# Reading an interface: a minibinder against a PD-(D/E)XK nuclease family protein

The target, a PD-(D/E)XK nuclease family protein from Pseudomonadota, or possibly one domain of it: PAAALDFAALRALLVEHGYPDVALESGTLAGFFKGFIDMIVEHDGRFWIVDWKSNHLGATPNAYGPAALDAAMADHAYHLQALLYTVALHRYLRVRLPGYDYDSHMAGYLYLFVRGVRPGWSSGGRPSCVHARRPSRELVEALDALMRKERA

The starting binder, 68 residues long: MEKVEKEAKIKVNGIKLEIKLYKAPSYEQLLEAIAAFIILVKGSKEKRSKVRAYFSNGSIIEISLERE

Predicted starting complex, target first:
């Protein structure tokens, strides 16, 4: 029988590694476990998790700037989804890619908020609407271990 | 090695762009792969760049760029 995931340990781990805390509900997490990674992209020997989000965050460029995207990720727990996808890809590459090394091969995740893709929209001289981050190996390994414990 | 099902080759202003499709990807998947290519390759000065996108349904899209 499956053991319940330790939500307190999960939340503490995220915060310890500099991610927003989440108010998790069982249905939300279960939905993430049933999901499939939208697209995996290989470039320069590194692998990206790429996900598309259709959220409407506002009508101005600032609505899709870095701070706004950070808030949107946290508000919808997308950073948790991204971390779980990273663990899934980590597990897959460990089995399938000869010589796999997280630091060498994992590029991280890239979340594109498509409603912010507009000509001339930028923040700090770069395109708005792209949230990209590479989780630390330590976090991914800790999440992986936590999730294996729940299966046992 | 999988067989290319469809491909397109485009040459503009000394740039060769090649798109190869495997296992019948959808139009939406093609747009997604192109967006990722633009994001990841934009601003690169390398003579050759390549992105290979893998989808959960098994489809694959490869986009290559070569500068003259």
């Amino acid at each position: 029988p499956a053991a319940a995931l330790d939500f307190a340990a999960l939340r503490a781990l995220l915060v310890e590694h500099g991610y927003p805390d989440v108010a998790l509900e069982s249905g939300t997490l279960a939905g993430f476990f049933k999901g499939f990674i939208d697209m995996i992209v290989e470039h320069d020997g590194r692998f990206w998790i790429v996900d598309w989000k259709s959220n409407h965050l506002g009508a101005t460029p600032n609505a899709y700037g870095p701070a706004a995207l950070d808030a949107a990720m946290a508000d919808h727990a997308y950073h948790l989804q991204a971390l779980l996808y990273t663990v899934a890809l980590h597990r897959y590459l460990r089995v399938r890619l000869p010589g796999y090394d997280y630091d060498s091969h994992m590029a991280g995740y890239l979340y594109l908020f498509v409603r912010g893709v507009r000509p001339g929209w930028s923040s700090g001289g770069r395109p708005s609407c792209v949230h990209a981050r590479r989780p630390s190996r330590e976090l991914v390994e800790a999440l992986d271990a936590l999730m294996r414990k729940e299966r046992a | 090695m999988e067989k290319v099902e469809k491909e397109a080759k485009i040459k503009v202003n000394g740039i060769k762009l090649e798109i190869k499709l495997y296992k019948a990807p959808s139009y939406e998947q093609l747009l997604e792969a192109i967006a990722a290519f633009i994001i990841l390759v934009k601003g690169s000065k390398e003579k050759r760049s390549k992105v290979r996108a893998y989808f959960s349904n098994g489809s694959i899209i490869e986009i290559s760029l070569e500068r003259e």

The binder meets the target with its first helix and third strand. The strand pairs with a target strand, backbone to backbone, through binder R52 with target E42 and binder Y54 with target I40. Binder V51, A53 and F55 lie over target H43, V41 and M39. From the helix, binder E32, A35, I39 and L40 reach a largely hydrophobic surface that includes target W48, W52, L110 and L112. Target D38 and D44 add negative charge at the edges.

All structures and outcomes here are computed predictions, not measurements. Each candidate is compared with its parent, the best design up to that point. Substitutions always belong to the binder, and target residues are labelled as such.

## 1. R52Q, A53E, F55V

Predicted affinity falls sharply, and the candidate cannot be placed reliably on the target. In the parent, A53 and F55 both rest against target M39. Burying a carboxylate there while shrinking the aromatic neighbour could be costly.

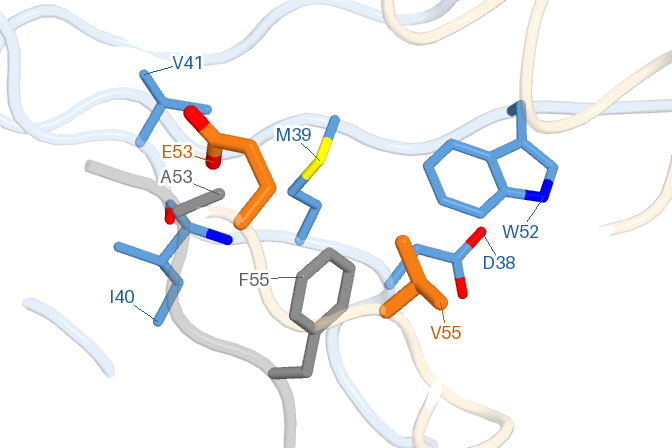
A53E and F55V near target M39, V41 and W52, with old side chains gray, new ones orange and target residues blue. The close-ups each come from a single predicted structure, whose polar contacts are dashed; the description keeps to bonds found in a majority of the models.

## 2. A33F, V41A, Y54F

These substitutions likely make a looser binder than the parent. F33 gains contact with target M39, and A41, like the valine, only grazes target H43. F54 keeps the strand pairing but has no hydroxyl to hydrogen-bond to target E42. A new salt bridge from R52 to that glutamate apparently does not compensate.

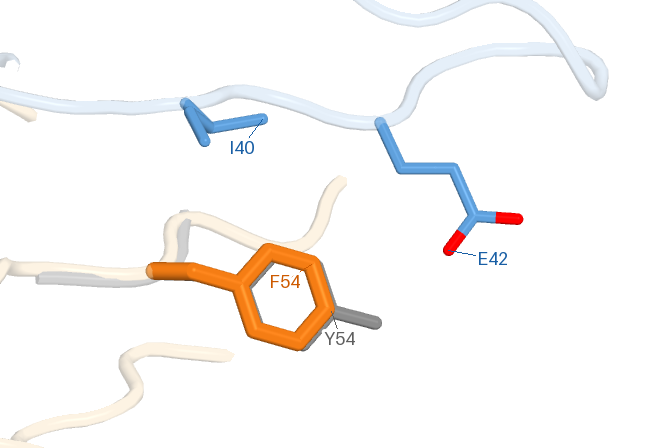
Y54F beside target I40 and E42.

## 3. I34L, K50S, V51L

The thing to know about this set is that it leaves the predicted interaction about the same. Position 34 stays out of the interface, and L51 covers target V41 and H43 as valine did. Position 50 gains a backbone hydrogen bond to target H43 without evident benefit, so the parent stays.

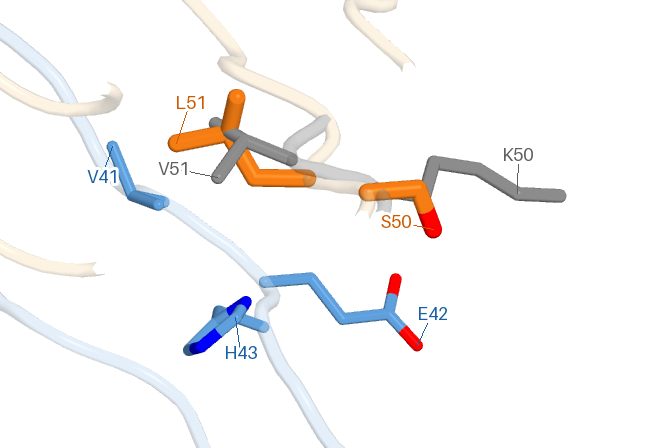
V51L and K50S near target V41, E42 and H43.

## 4. L40Y, R52L, Y54N

Modelled binding deteriorates greatly, leaving no trustworthy complex to inspect. Tyrosine may be too bulky for the place of L40 against target H43 and W48, while asparagine lacks the ring that Y54 lays on target I40.

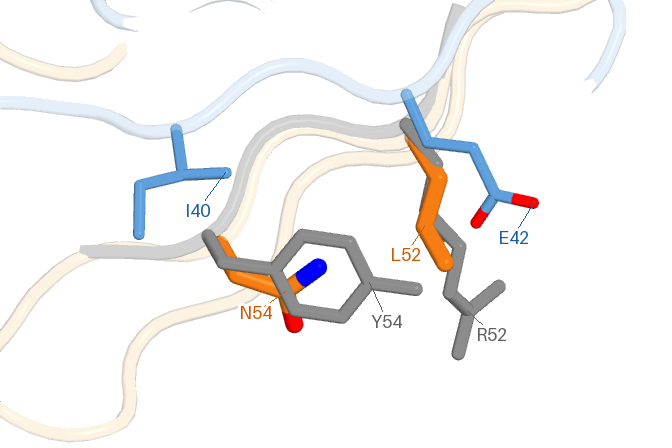
Y54N and R52L, laid onto the parent's pose, near target I40 and E42.

## 5. L40Q, Y54S, F55R

If these substitutions go ahead, the parent is expected to be by far the better binder. The candidate's placement is again uncertain. Side chains that covered target W48, I40 and M39 all become polar, which plausibly strips away too much hydrophobic contact.

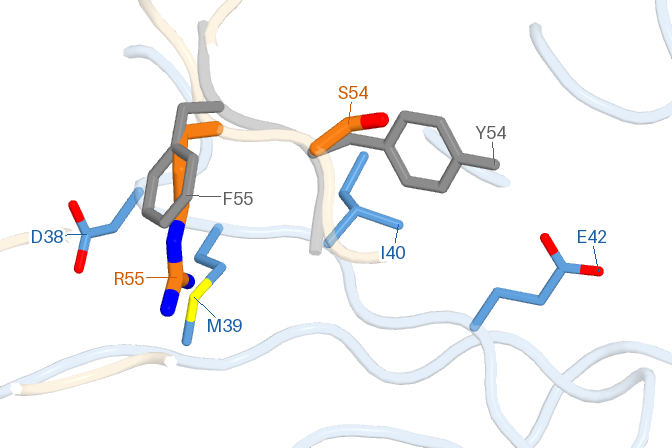
Y54S and F55R, laid onto the parent's pose, near target D38, M39, I40 and E42.

## 6. K50S, V51L, A53M

Under these changes, predicted binding is much worse. Candidate 3 tolerated K50S and V51L, so suspicion falls on A53M. The methionine reaches target V41 as well as M39, but E32 loses target M39 and L40 slips from target H43. A long side chain here may push the helix out of position.

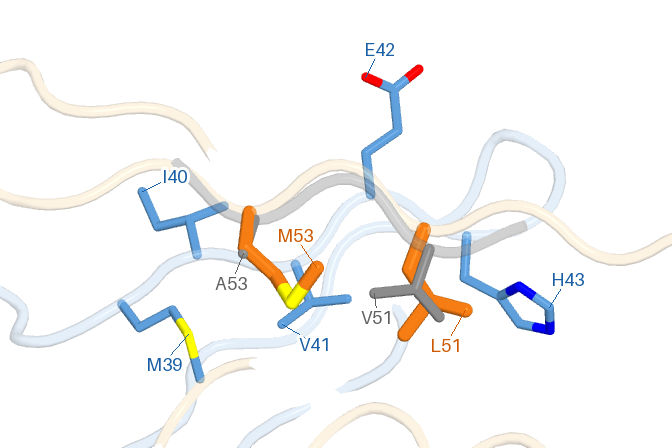
V51L and A53M along target M39 to H43.

## 7. L40M, V51T, A53G

Computed affinity goes down. M40 adds contact with target V41, but T51 trades nonpolar contact with target V41 and H43 for a hydrogen bond to the histidine. G53 has no side chain to cover target M39, and glycine also tends to destabilize strands.

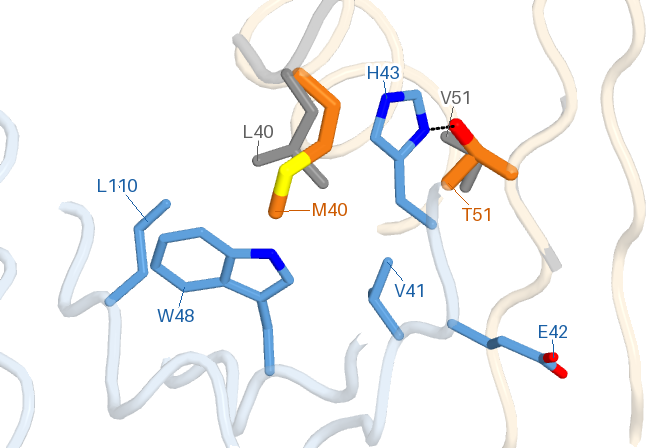
L40M and V51T near target V41, H43 and W48.

## 8. E32Q, A36E, V51I

This combination probably binds much more loosely than the parent. Q32 removes a like-charge pairing with target D38, and I51 keeps the valine's contacts. The likeliest liability is E36, which presses a charge against target M39, V41 and V50, where alanine made only slight contact.

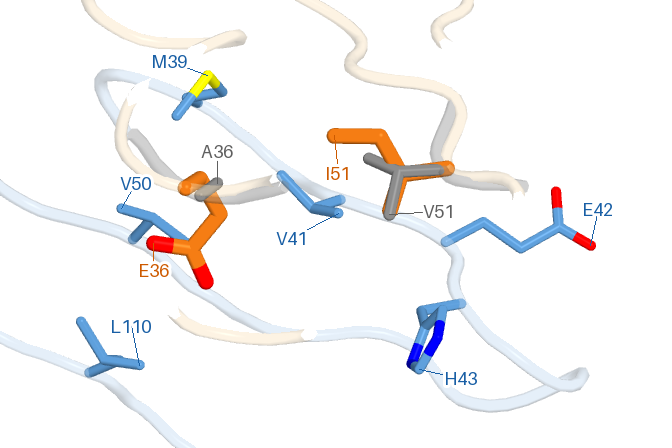
V51I and A36E near target M39, V41, H43 and V50.

## 9. E32K, A33R, V41A

The main point is a severe weakening of the predicted interaction, with no dependable binding arrangement. Lysine at 32 should complement target D38, whereas R33 brings bulk and charge near target M39. Without a reliable structure, their effects cannot be told from that of V41A.

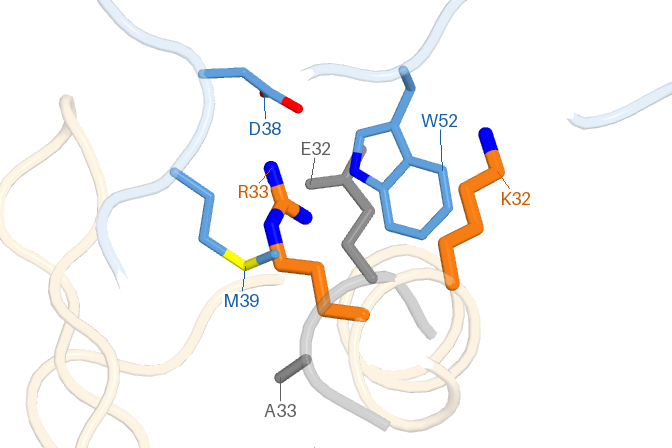
E32K and A33R, laid onto the parent's pose, near target D38, M39 and W52.

## 10. A33L, A35M, Y54L

Binding declines steeply in the prediction, and the binder finds no clear position. Both alanines grow, near target M39 and W52 respectively, and leucine cannot reproduce the hydrogen bond from Y54 to target E42. Any of these could contribute.

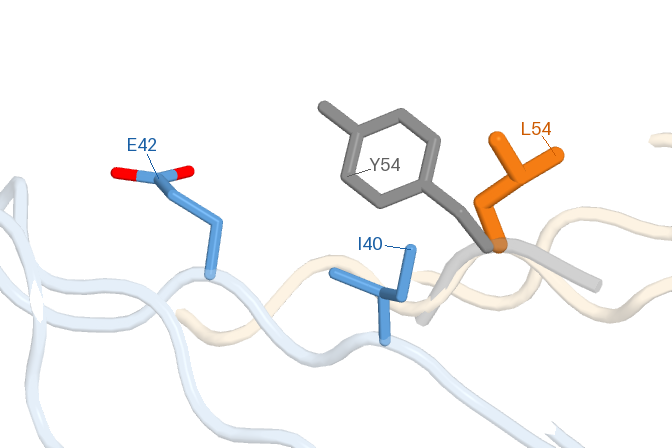
Y54L beside target I40 and E42.

## 11. E32N, L40V, R52Q

With these in place, the parent is expected to remain the better binder. N32 keeps target W52 but no longer reaches target M39, while V40 and Q52 retain their predecessors' contacts. Y54 loses its hydrogen bond to target E42, so even an unchanged residue can be affected.

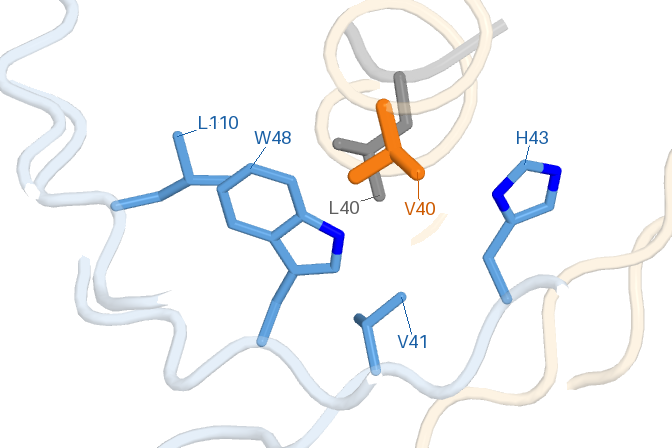
L40V near target V41, H43, W48 and L110.

## 12. E7R, S49E, V51A

Under these substitutions, predicted binding is better, and the candidate becomes the parent. Position 7 makes no steady contact before or after. E49 gains a hydrogen bond to target H43, despite lying near the like charge of target D44. A51 keeps target H43 but gives up target V41, which L40 now contacts, and I39 gains target V130. The smaller residue may let the helix settle, though no substitution is tested alone.

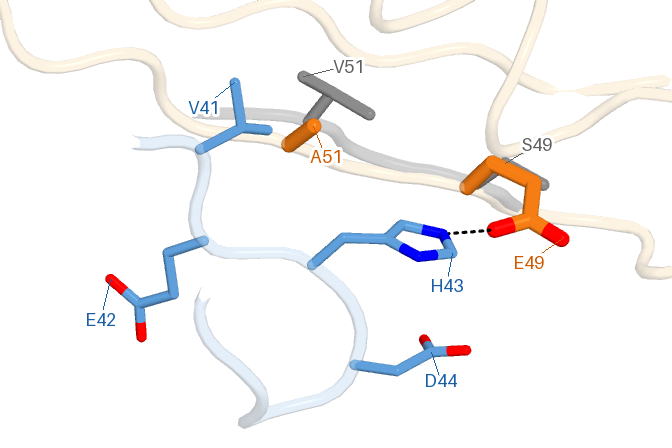
V51A and S49E along target V41 to D44.

## 13. A36I, E49P, A53Q

Predicted affinity drops far below that of the new parent. P49 loses the hydrogen bond to target H43. I36 and Q53 both gain contacts around target M39 and its neighbours, but E32 loses that methionine and I39 loses target L110, suggesting crowding.

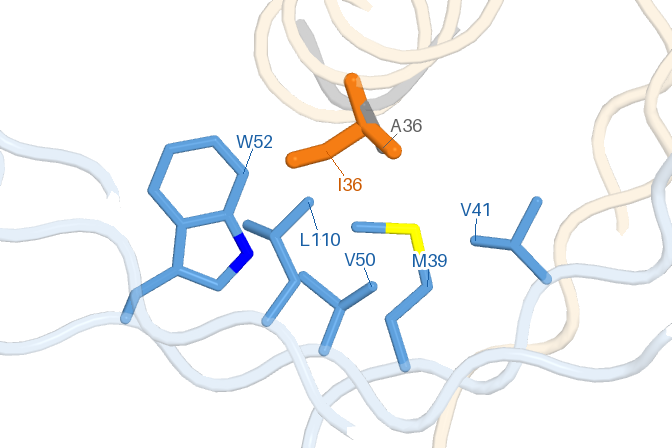
A36I near target M39, V50 and W52.

## 14. E32K, A35F, A53V

This set likely makes a tighter binder, and it is carried forward as the parent. K32 turns repulsion from target D38 into a salt bridge while keeping target M39 and W52. F35 extends from target W52 to V117. V53 spans target M39 and V41, as methionine and glutamine did, but is compact and well suited to a strand. The credit is shared, although E32K's presence here suggests that it was not the sole problem in candidate 9.

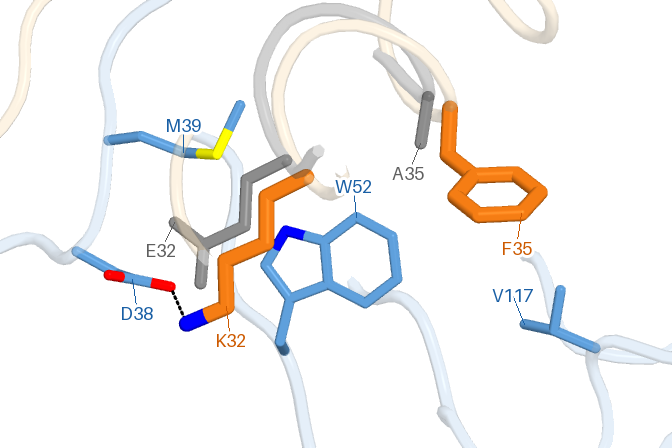
E32K and A35F near target D38, M39, W52 and V117.

## 15. A36L, R52L, Y54K

What matters here is that the modelled interaction weakens. L36 gains contact with target V41 and V50, while L40 loses the former. Backbone pairing survives at 52 and 54, but K54 keeps neither the tyrosine's side-chain contact with target I40 nor its hydrogen bond to target E42.

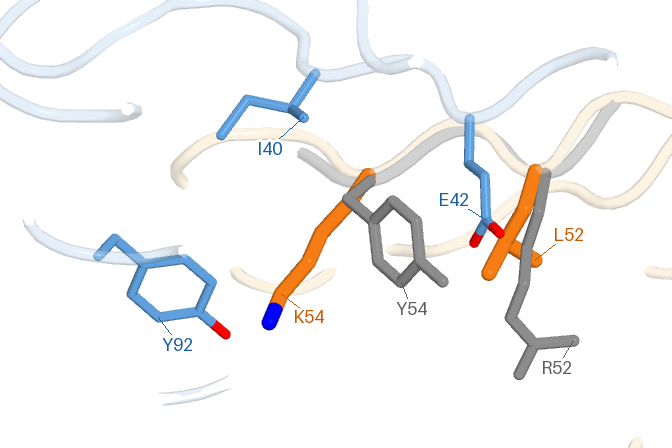
Y54K and R52L near target I40, E42 and Y92.

## 16. I39L, L40I, F55K

Predicted binding holds roughly steady, and the parent is kept. L39 adds target L112 and P127, and I40 adds target H43 and L110. K55 still covers target M39 and forms a salt bridge with target D38, but K32 loses both interactions. The lysines appear to swap roles.

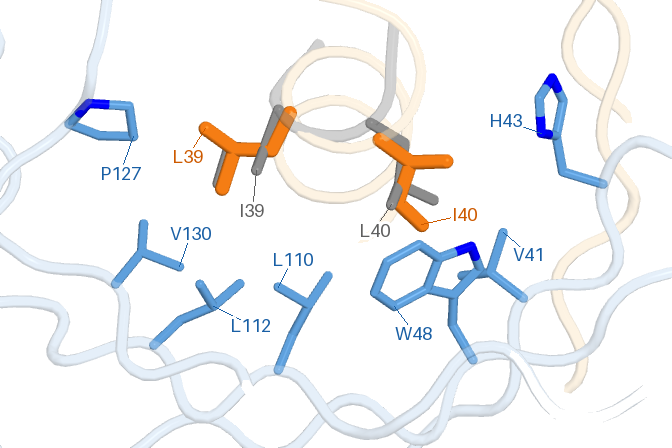
L40I and I39L near target W48, L110, L112, P127 and V130.

## 17. K32E, L40R, R52Q

If these changes are made, the parent is expected to bind far better, and the candidate has no convincing placement. E32 brings back a like charge beside target D38. The starting design tolerated that, so R40, which would put a charge against target V41 and W48, may be the greater problem.

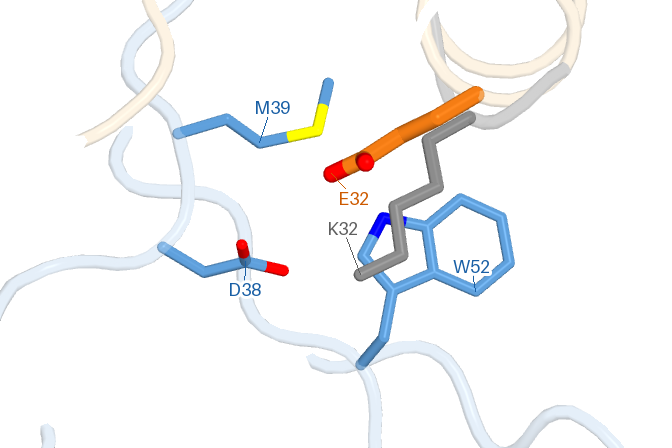
K32E, laid onto the parent's pose, near target D38, M39 and W52.

## 18. A33M, F35L, K50E

Under this set, computed binding is much worse. L35 still meets target W52 and V117, M33 and E50 remain marginal, and K32 loses target M39. Losing the aromatic ring or adding negative charge near target E42 may matter, but the contacts do not explain so large a drop.

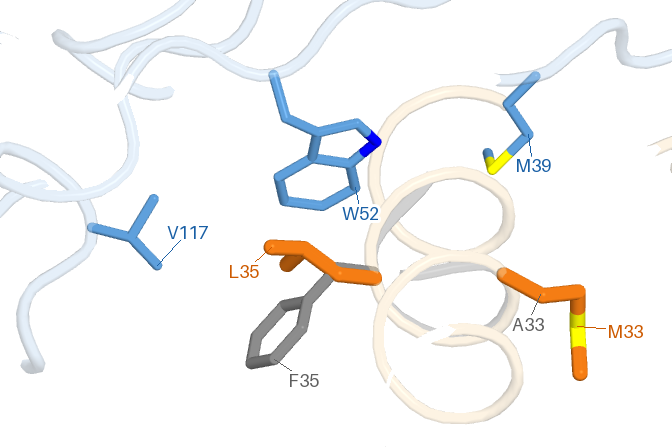
F35L and A33M near target M39, W52 and V117.

## 19. A36W, A51S, S56D

Predicted affinity falls, and the parent stands. W36 reaches widely, to target M39, V50, W52, L110 and L112, but L40 loses target V41. S51 replaces nonpolar contact with a hydrogen bond to target H43. D56 pairs with the backbone of target D38 while placing like charges together. More contacts need not mean a better fit.

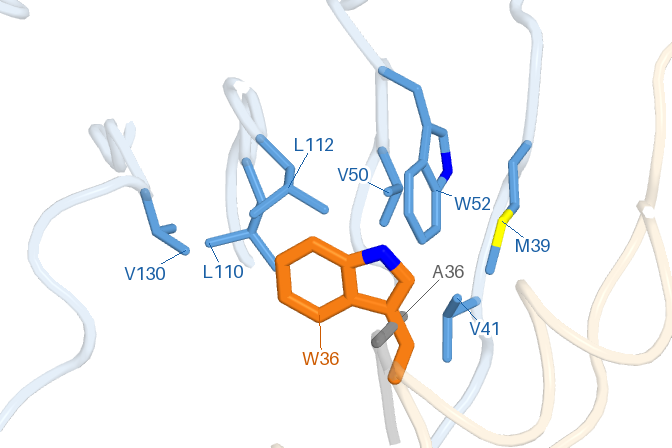
A36W near target M39, V50, W52, L110 and L112.

## The resulting design

The best design is candidate 14, which carries E7R, E32K, A35F, S49E, V51A and A53V. It is predicted to bind far better than the start, with a confidently modelled interface.

Its sequence: MEKVEKRAKIKVNGIKLEIKLYKAPSYEQLLKAIFAFIILVKGSKEKREKARVYFSNGSIIEISLERE

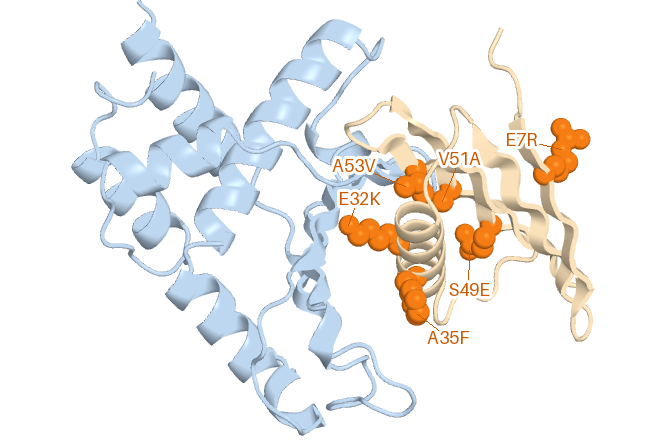
The whole final complex, with the target pale blue, the binder pale orange and side chains that differ from the start as orange spheres.

## What this target wants

The predictions favor a binder strand paired with target I40 and E42 through positions 54 and 52. Tyrosine at 54 supplies both a ring and a hydroxyl, and every candidate replacing it fares worse, as does every one replacing R52. The best strand has glutamate at 49 and alanine at 51 against target H43, compact valine at 53, and phenylalanine at 55 over target M39.

On the helix, the predictions favor lysine at 32 for target D38, an aromatic ring at 35 for target W52 and V117, and branched aliphatic residues at 39 and 40 for target V130, V41 and W48.

They argue against enlarging the alanines at 33 and 36, against long side chains or glycine at 53, and against polar or charged residues at 40. Because substitutions always come in groups, these preferences are inferences from recurring patterns.